# A helical minibinder against a Micrococcales antitoxin domain

The target was an antitoxin Xre/MbcA/ParS-like toxin-binding domain-containing protein from Micrococcales, possibly just one domain of it: MTLSIREITRRLNAGLGPTLVAGLAGAKDARISREWSKHDGPVPGPAEAKQLAFAYEQWRRVVEVEGEQVARLWFTGGNPWLGDYAPVTAIREDRFKQVNAAAQALIDDANHR

The starting design was a 63-residue minibinder: MTLFQKVRRFLKQFRREHQSDHRKGNIDDGTYQWAKDVIIDQVNNYPLTDEEYEALKKELLTD

Modelled complex:
Amino acid sequence: MTLSIREITRRLNAGLGPTLVAGLAGAKDARISREWSKHDGPVPGPAEAKQLAFAYEQWRRVVEVEGEQVARLWFTGGNPWLGDYAPVTAIREDRFKQVNAAAQALIDDANHR
Amino acid sequence: MTLFQKVRRFLKQFRREHQSDHRKGNIDDGTYQWAKDVIIDQVNNYPLTDEEYEALKKELLTD
Repeated sequence: MTLSIREITRRLNAGLGPTLVAGLAGAKDARISREWSKHDGPVPGPAEAKQLAFAYEQWRRVVEVEGEQVARLWFTGGNPWLGDYAPVTAIREDRFKQVNAAAQALIDDANHR
Repeated sequence: MTLFQKVRRFLKQFRREHQSDHRKGNIDDGTYQWAKDVIIDQVNNYPLTDEEYEALKKELLTD
């Protein structure tokens, strides 16, 4: 069963907050990320949908090992895998491979306790 | 570290990132305002005491 982009956005809004979620897709206003989650709201464009879906994948991975509070902090915290930029900034710039590596490093550290 | 200390550390770094990029001309005024709005929303997303909340607002949201 695959999630719709609206459901993905709704879950991201609940976990990260709509202001941060808007920024993942290069928007500056929380209104658009709220509207993307609504059944009858606008559909995000292909580039924005890719950023949201990718962000949701990373959100789930980090939450699984660290919980929601750490995952929220991780999205805003400077990351050495990303040249000390936050993951939200890197996703906005379509740096998916580097963000995936940053998330994997955190997961690997968590698994090696 | 306490939750307060973690939130403070991460949001301070986030603010510094965007202040630096704005000063360099790498992000526009709208993106800088977005970053400030993120800080407001994130401070409100953690179970902090009123005193901790007010301290973060004072430190992070006054230029």

The site had two main parts. Binder helix 1 ran past target Gln69, Leu73, Thr76 and Gly77 to Tyr85, Ala86 and Thr89. Binder helix 2 lay against target Leu16, Thr19, Leu20 and Gly23, with Lys28 just beyond. All structures and outcomes here were computed rather than measured, and real binding may differ.

## The binder's aromatic residues

There was reason to expect that Trp34His made binding weaker than in the starting design, the first baseline. On binder helix 2, the tryptophan had hydrogen-bonded to the backbone of target Thr19 and rested against Leu20, Gly23, Lys28 and Val88. Histidine kept that bond and added others to the Gly23 and Lys28 backbone, but no longer reached Leu20 or Val88. The new polar contacts apparently could not replace the indole's broad nonpolar face.

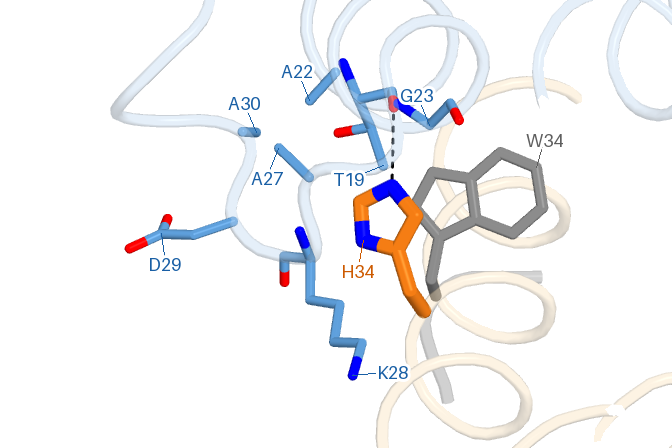
Trp34His near target Thr19, Gly23 and Lys28, with the old side chain gray, the new one orange and target residues blue. Throughout, dashed lines are the polar contacts of just the one model drawn; only those that persist from model to model count as bonds in the text.

Following Phe10Ile, Trp34Asn and Tyr46Trp together, predicted affinity decreased sharply. Binder Phe10, on helix 1, had lain against target Leu73 and Gly77, and binder Tyr46, in the loop after helix 2, against Gln69, Arg72 and Leu73. With Trp34 also gone, both parts of the interface were altered. The variant could not be placed reliably, and no single mutation could be blamed.

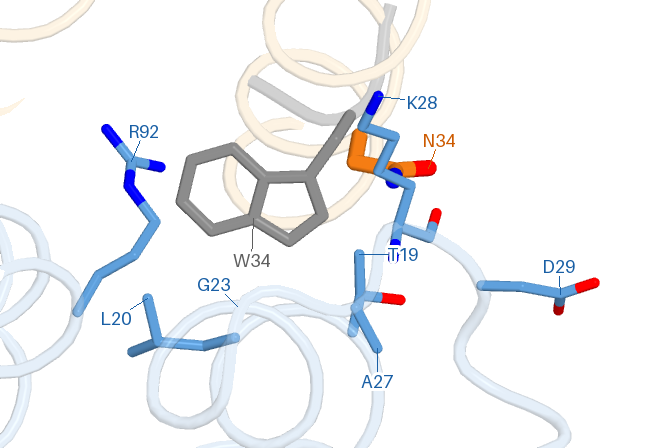
Trp34Asn, laid onto the baseline's pose, near target Thr19, Leu20, Gly23 and Lys28.

Phe10Ala had a strongly favorable computed effect on binding and became the baseline. Where the ring had pressed on target Leu73 and Gly77, alanine only grazed them and Thr76. Elsewhere, binder Glu17 settled against target Thr89, and binder Tyr46 left Gln69. My reading was that phenylalanine had been too bulky for the space, so that removing it let helix 1 seat better.

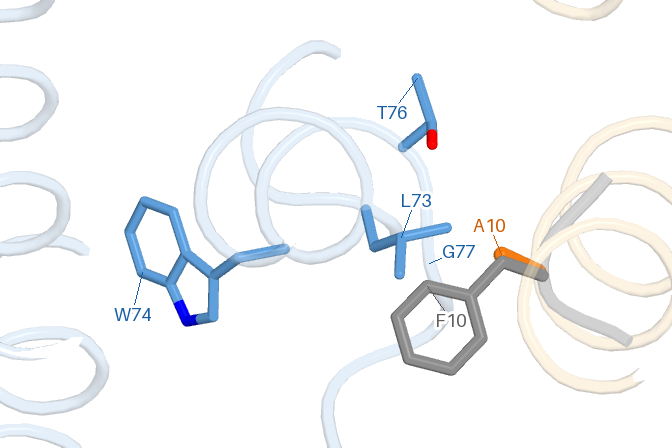
Phe10Ala opposite target Leu73, Thr76 and Gly77.

## Helix 2 and the loop beyond it

According to the prediction, the Pro47Ile variant bound worse than the baseline. Either residue in this binder loop only brushed target Gln69, so the contacts did not explain the loss. Proline's restricted backbone may have helped to shape the loop.

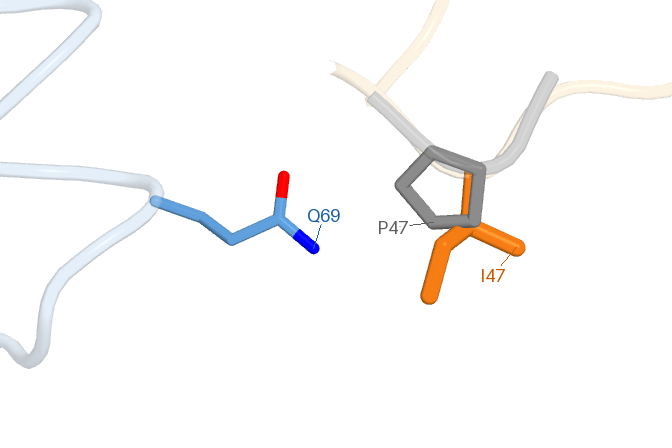
Pro47Ile beside target Gln69.

With Asn45Gln in place, the modelled binder engaged the target about as well as the baseline did. Asparagine, at the end of helix 2, had skimmed target Leu16 and Arg72. The longer glutamine leaned more fully on Arg72, to no evident benefit, and was not kept.

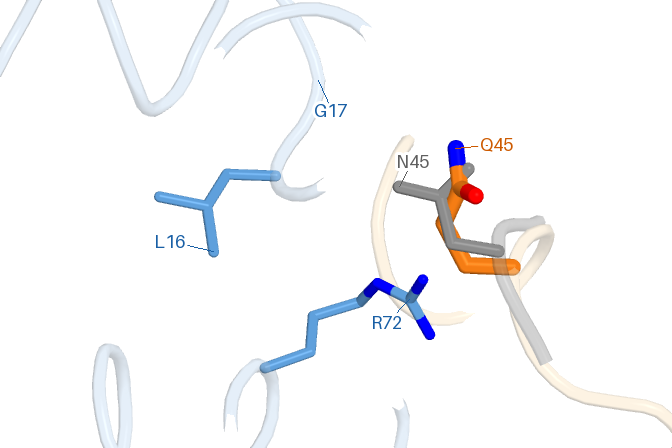
Asn45Gln near target Leu16, Gly17 and Arg72.

The next variant combined Trp34Ser, Asp41Thr and Gln42Arg, and was predicted to bind far more weakly than the baseline. Besides the Trp34 contacts, binder Asp41 had hydrogen-bonded to target Thr19, and binder Gln42 to the Leu16 backbone. No trustworthy complex emerged. Helix 2 had probably lost too much of its hold at once, though the individual costs could not be separated.

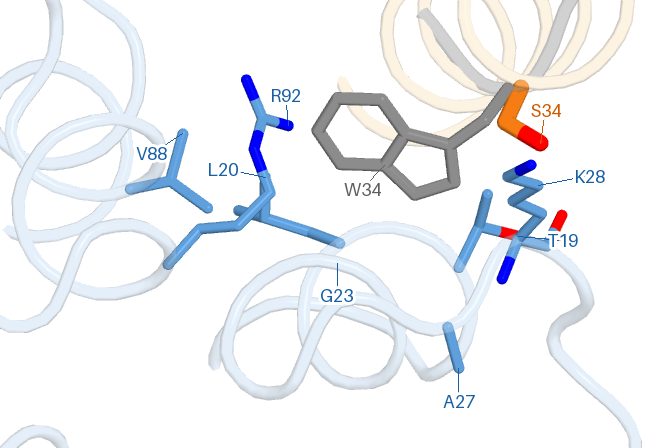
Trp34Ser, superimposed on the baseline's pose, near target Thr19, Leu20, Lys28 and Val88.

Asn45Ser was expected to make binding neither stronger nor weaker, and the baseline stood. Serine stayed in only marginal contact with target Arg72. Binder Gln42 traded its bond to target Leu16 for contact with Thr76, while binder Tyr46 regained Gln69 and Trp34 lost Leu20. Like glutamine, serine suggested that position 45 was tolerant.

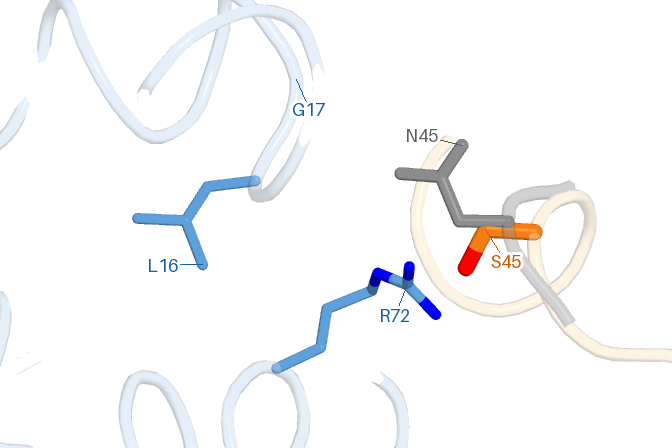
Asn45Ser near target Leu16, Gly17 and Arg72.

Following Asp41Glu, predicted affinity increased greatly, and the mutation joined Phe10Ala in the baseline. Aspartate had hydrogen-bonded to target Thr19. Glutamate did too, but also lay along Gly17 and Thr19 and bonded to the backbone of Thr19 and Leu20. These last residues sat near the start of a target helix, where backbone NH groups often lack partners. The extra methylene plausibly brought the carboxylate close enough to cap them.

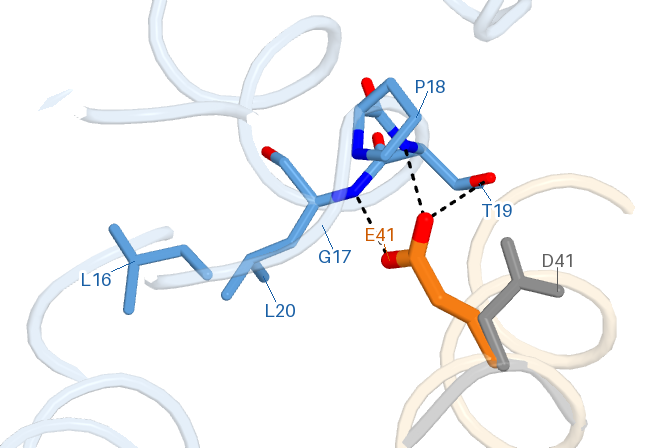
Asp41Glu against target Gly17, Pro18, Thr19 and Leu20.

## Around target Tyr85 and Leu20

The computed effect of Val7Met, Gln13Asp and Glu17Lys, all on binder helix 1, was unfavorable. Methionine kept valine's contact with target Leu73, but aspartate lost glutamine's hydrogen bond to the Gly78 backbone. Lysine still touched target Tyr85 but gave up glutamate's bonds to Thr89 and the Ala86 backbone, as might be expected of an ammonium group that cannot accept hydrogen bonds. Either polar loss could have contributed.

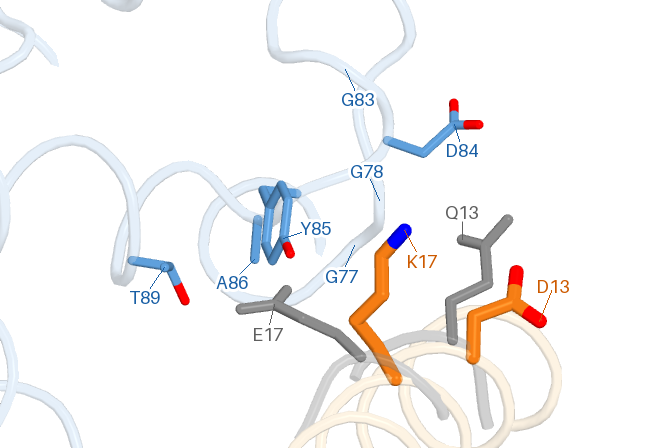
Glu17Lys and Gln13Asp near target Gly78, Tyr85, Ala86 and Thr89.

In the prediction, the Val38Ile variant bound worse than the baseline. Both side chains sat on target Thr19 and Leu20. However, binder Trp34, a turn away on helix 2, lost target Leu20 and Val88, and binder Asn45 left Arg72, while helix 1 gained contacts with Asp84, Ala86 and Val88. These mixed shifts gave no clear cause, though the added methyl may have crowded a snug fit.

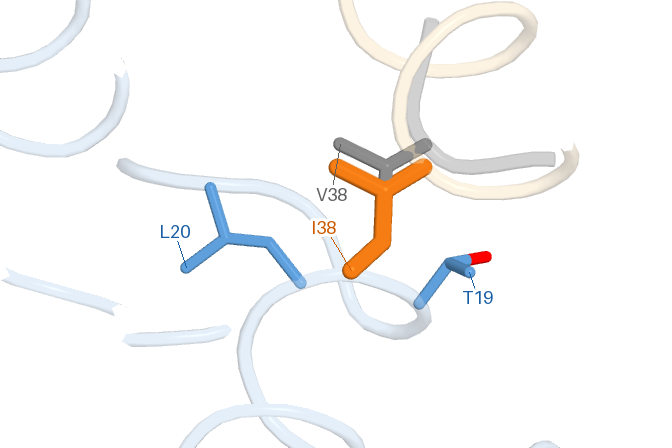
Val38Ile against target Thr19 and Leu20.

With Asp21Glu, the target was predicted to be engaged about as well as before. Either acid, late in binder helix 1, touched target Tyr85 and hydrogen-bonded to it. Extra reach found no new partner here, and aspartate stayed.

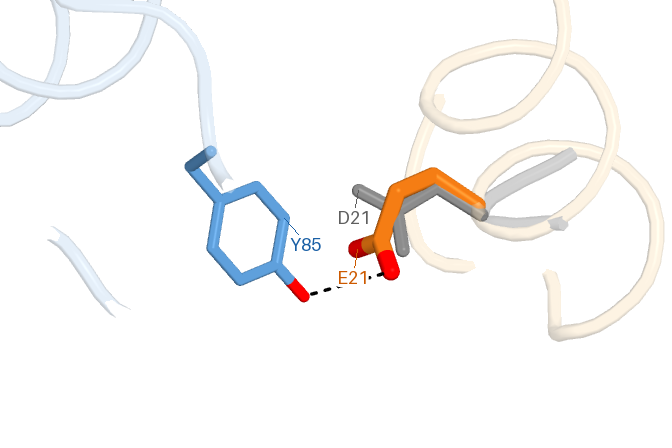
Asp21Glu beside target Tyr85.

## Helix 1 and the surface around target Leu73

Then came Lys6Met, which was modelled as binding about as strongly as the baseline and was not retained. Both residues rested on target Leu73, suggesting that this contact used lysine's aliphatic stem and had little need of its charge.

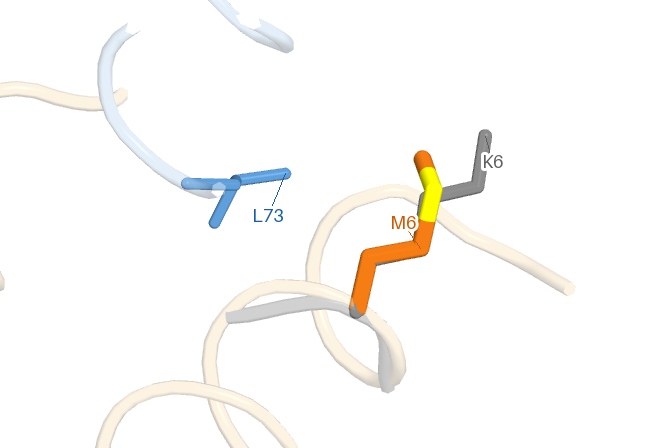
Lys6Met beside target Leu73.

There was reason to expect that Leu11Ile, Glu17Asp and Tyr46Leu together made binding much weaker. In the baseline, binder Leu11 had scarcely reached target Thr76, Glu17 had bonded to Ala86 and Thr89, and Tyr46 had covered Arg72 and Leu73 while bonding to the Leu73 backbone. The variant's placement was too uncertain to read contacts from. A shorter acid and the missing phenol were both plausible causes.

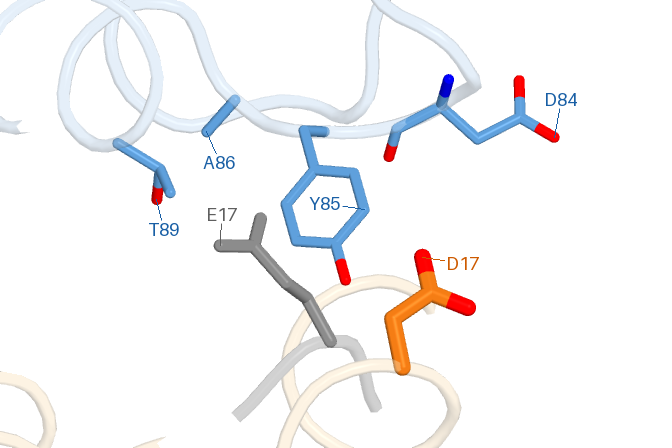
Glu17Asp, laid onto the baseline's pose, near target Tyr85, Ala86 and Thr89.

After Ala10Ser, Arg16Asp and Tyr53Lys, computed affinity increased, and all three entered the baseline. Where alanine had hardly made contact, serine nestled against target Leu73 and hydrogen-bonded to Thr76 and the backbone of Leu73 and Gly77. Binder Leu11 and Phe14 gained target Thr76 and Val88, respectively, although Trp34 lost Leu20 and Val88 and Gln42 lost Thr76. Binder positions 16, on helix 1, and 53, on helix 3, had no consistent target contact before or after. The small hydroxyl side chain was thus the likeliest explanation, but no variant isolated it.

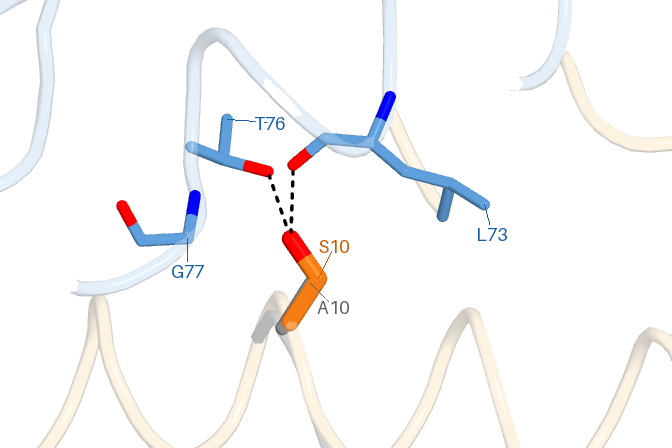
Ala10Ser against target Leu73, Thr76 and Gly77.

For Ser10Asp, Glu17Phe and Gly30Asn, the predicted effect was strongly unfavorable. Aspartate lost serine's hydrogen bonds and touched only target Gly77, while binder Lys6 and Val7 came off Leu73 and Leu11 off Thr76. A carboxylate would be a poor partner for backbone carbonyls. Phenylalanine lay against target Asp84 and Tyr85 but could not make glutamate's bonds, so either change might have been costly. Binder position 30, on helix 2, remained at the fringe of target Lys28.

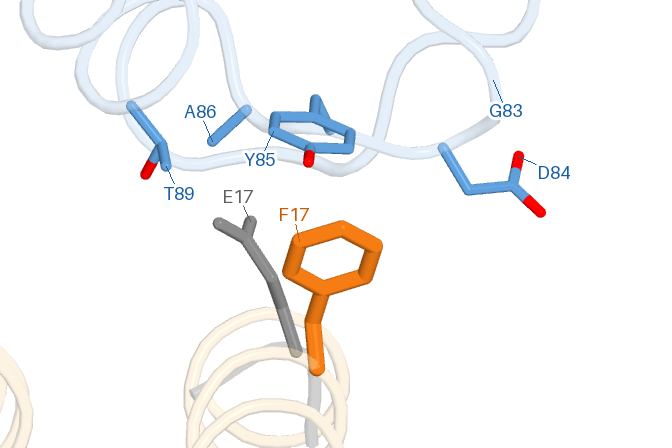
Glu17Phe near target Asp84, Tyr85, Ala86 and Thr89.

According to the prediction, the variant with Ser10Thr, Gln13Met and Glu41Ala bound worse than the baseline. Threonine touched target Leu73 and Thr76, methionine touched Gly78, and alanine just grazed Thr19, but the hydrogen bonds at all three positions were gone. The start of helix 1 also lost target Gln69 and Leu73, although binder Trp34 recovered Leu20 and Val88. Nonpolar contact seemed not to make up for the lost bonds.

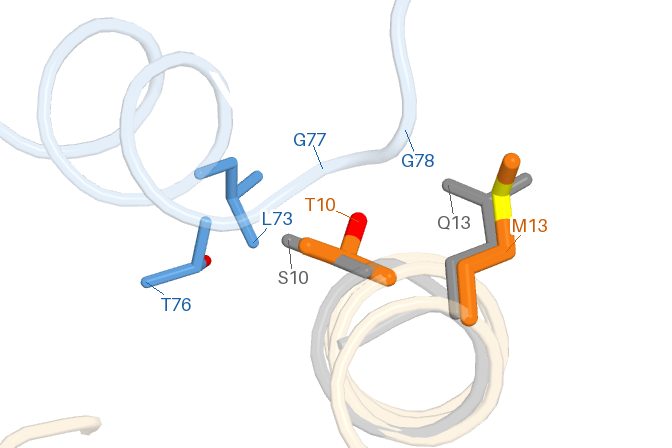
Ser10Thr and Gln13Met near target Leu73, Thr76, Gly77 and Gly78.

With Lys6Arg in place, predicted engagement roughly matched the baseline, and lysine was kept. Arginine lay on target Leu73 as lysine and methionine had, consistent with a long side chain sufficing whether charged or neutral.

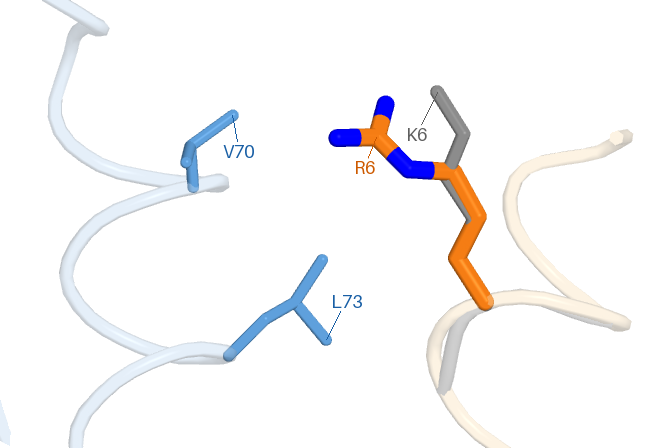
Lys6Arg near target Val70 and Leu73.

## The whole interface

The best design carried Phe10Ser, Arg16Asp, Asp41Glu and Tyr53Lys, and was predicted to bind far better than the start, with a confidently modelled interface.

Its sequence was: MTLFQKVRRSLKQFRDEHQSDHRKGNIDDGTYQWAKDVIIEQVNNYPLTDEEKEALKKELLTD

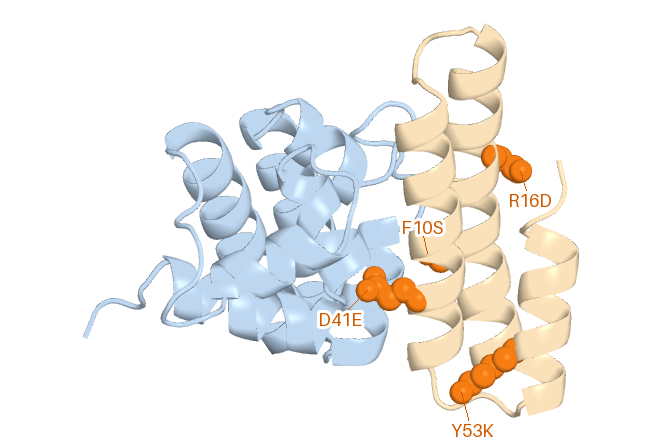
The final complex, with the target pale blue, the binder pale orange and the side chains that differ from the start as orange spheres.

On binder helix 1, the predictions favored a small residue at position 10, facing target Leu73, Thr76 and Gly77. Alanine far outdid phenylalanine, and serine added hydrogen bonds. They also favored keeping Gln13 for the target's Gly78 backbone and Glu17 for Ala86 and Thr89, along with Tyr46 in the later loop for Arg72 and Leu73, although that evidence came only from combined mutations.

On helix 2, they favored glutamate at 41 to reach the backbone of target Thr19 and Leu20, a broad tryptophan ring at 34 and a compact valine at 38, with proline at 47 in the following loop. Binder positions 6, 21 and 45 tolerated the substitutions tried. The changes to avoid were added bulk at 10 or 38, a smaller side chain at 34, and shortening or removing the glutamate at 41 or, less certainly, at 17.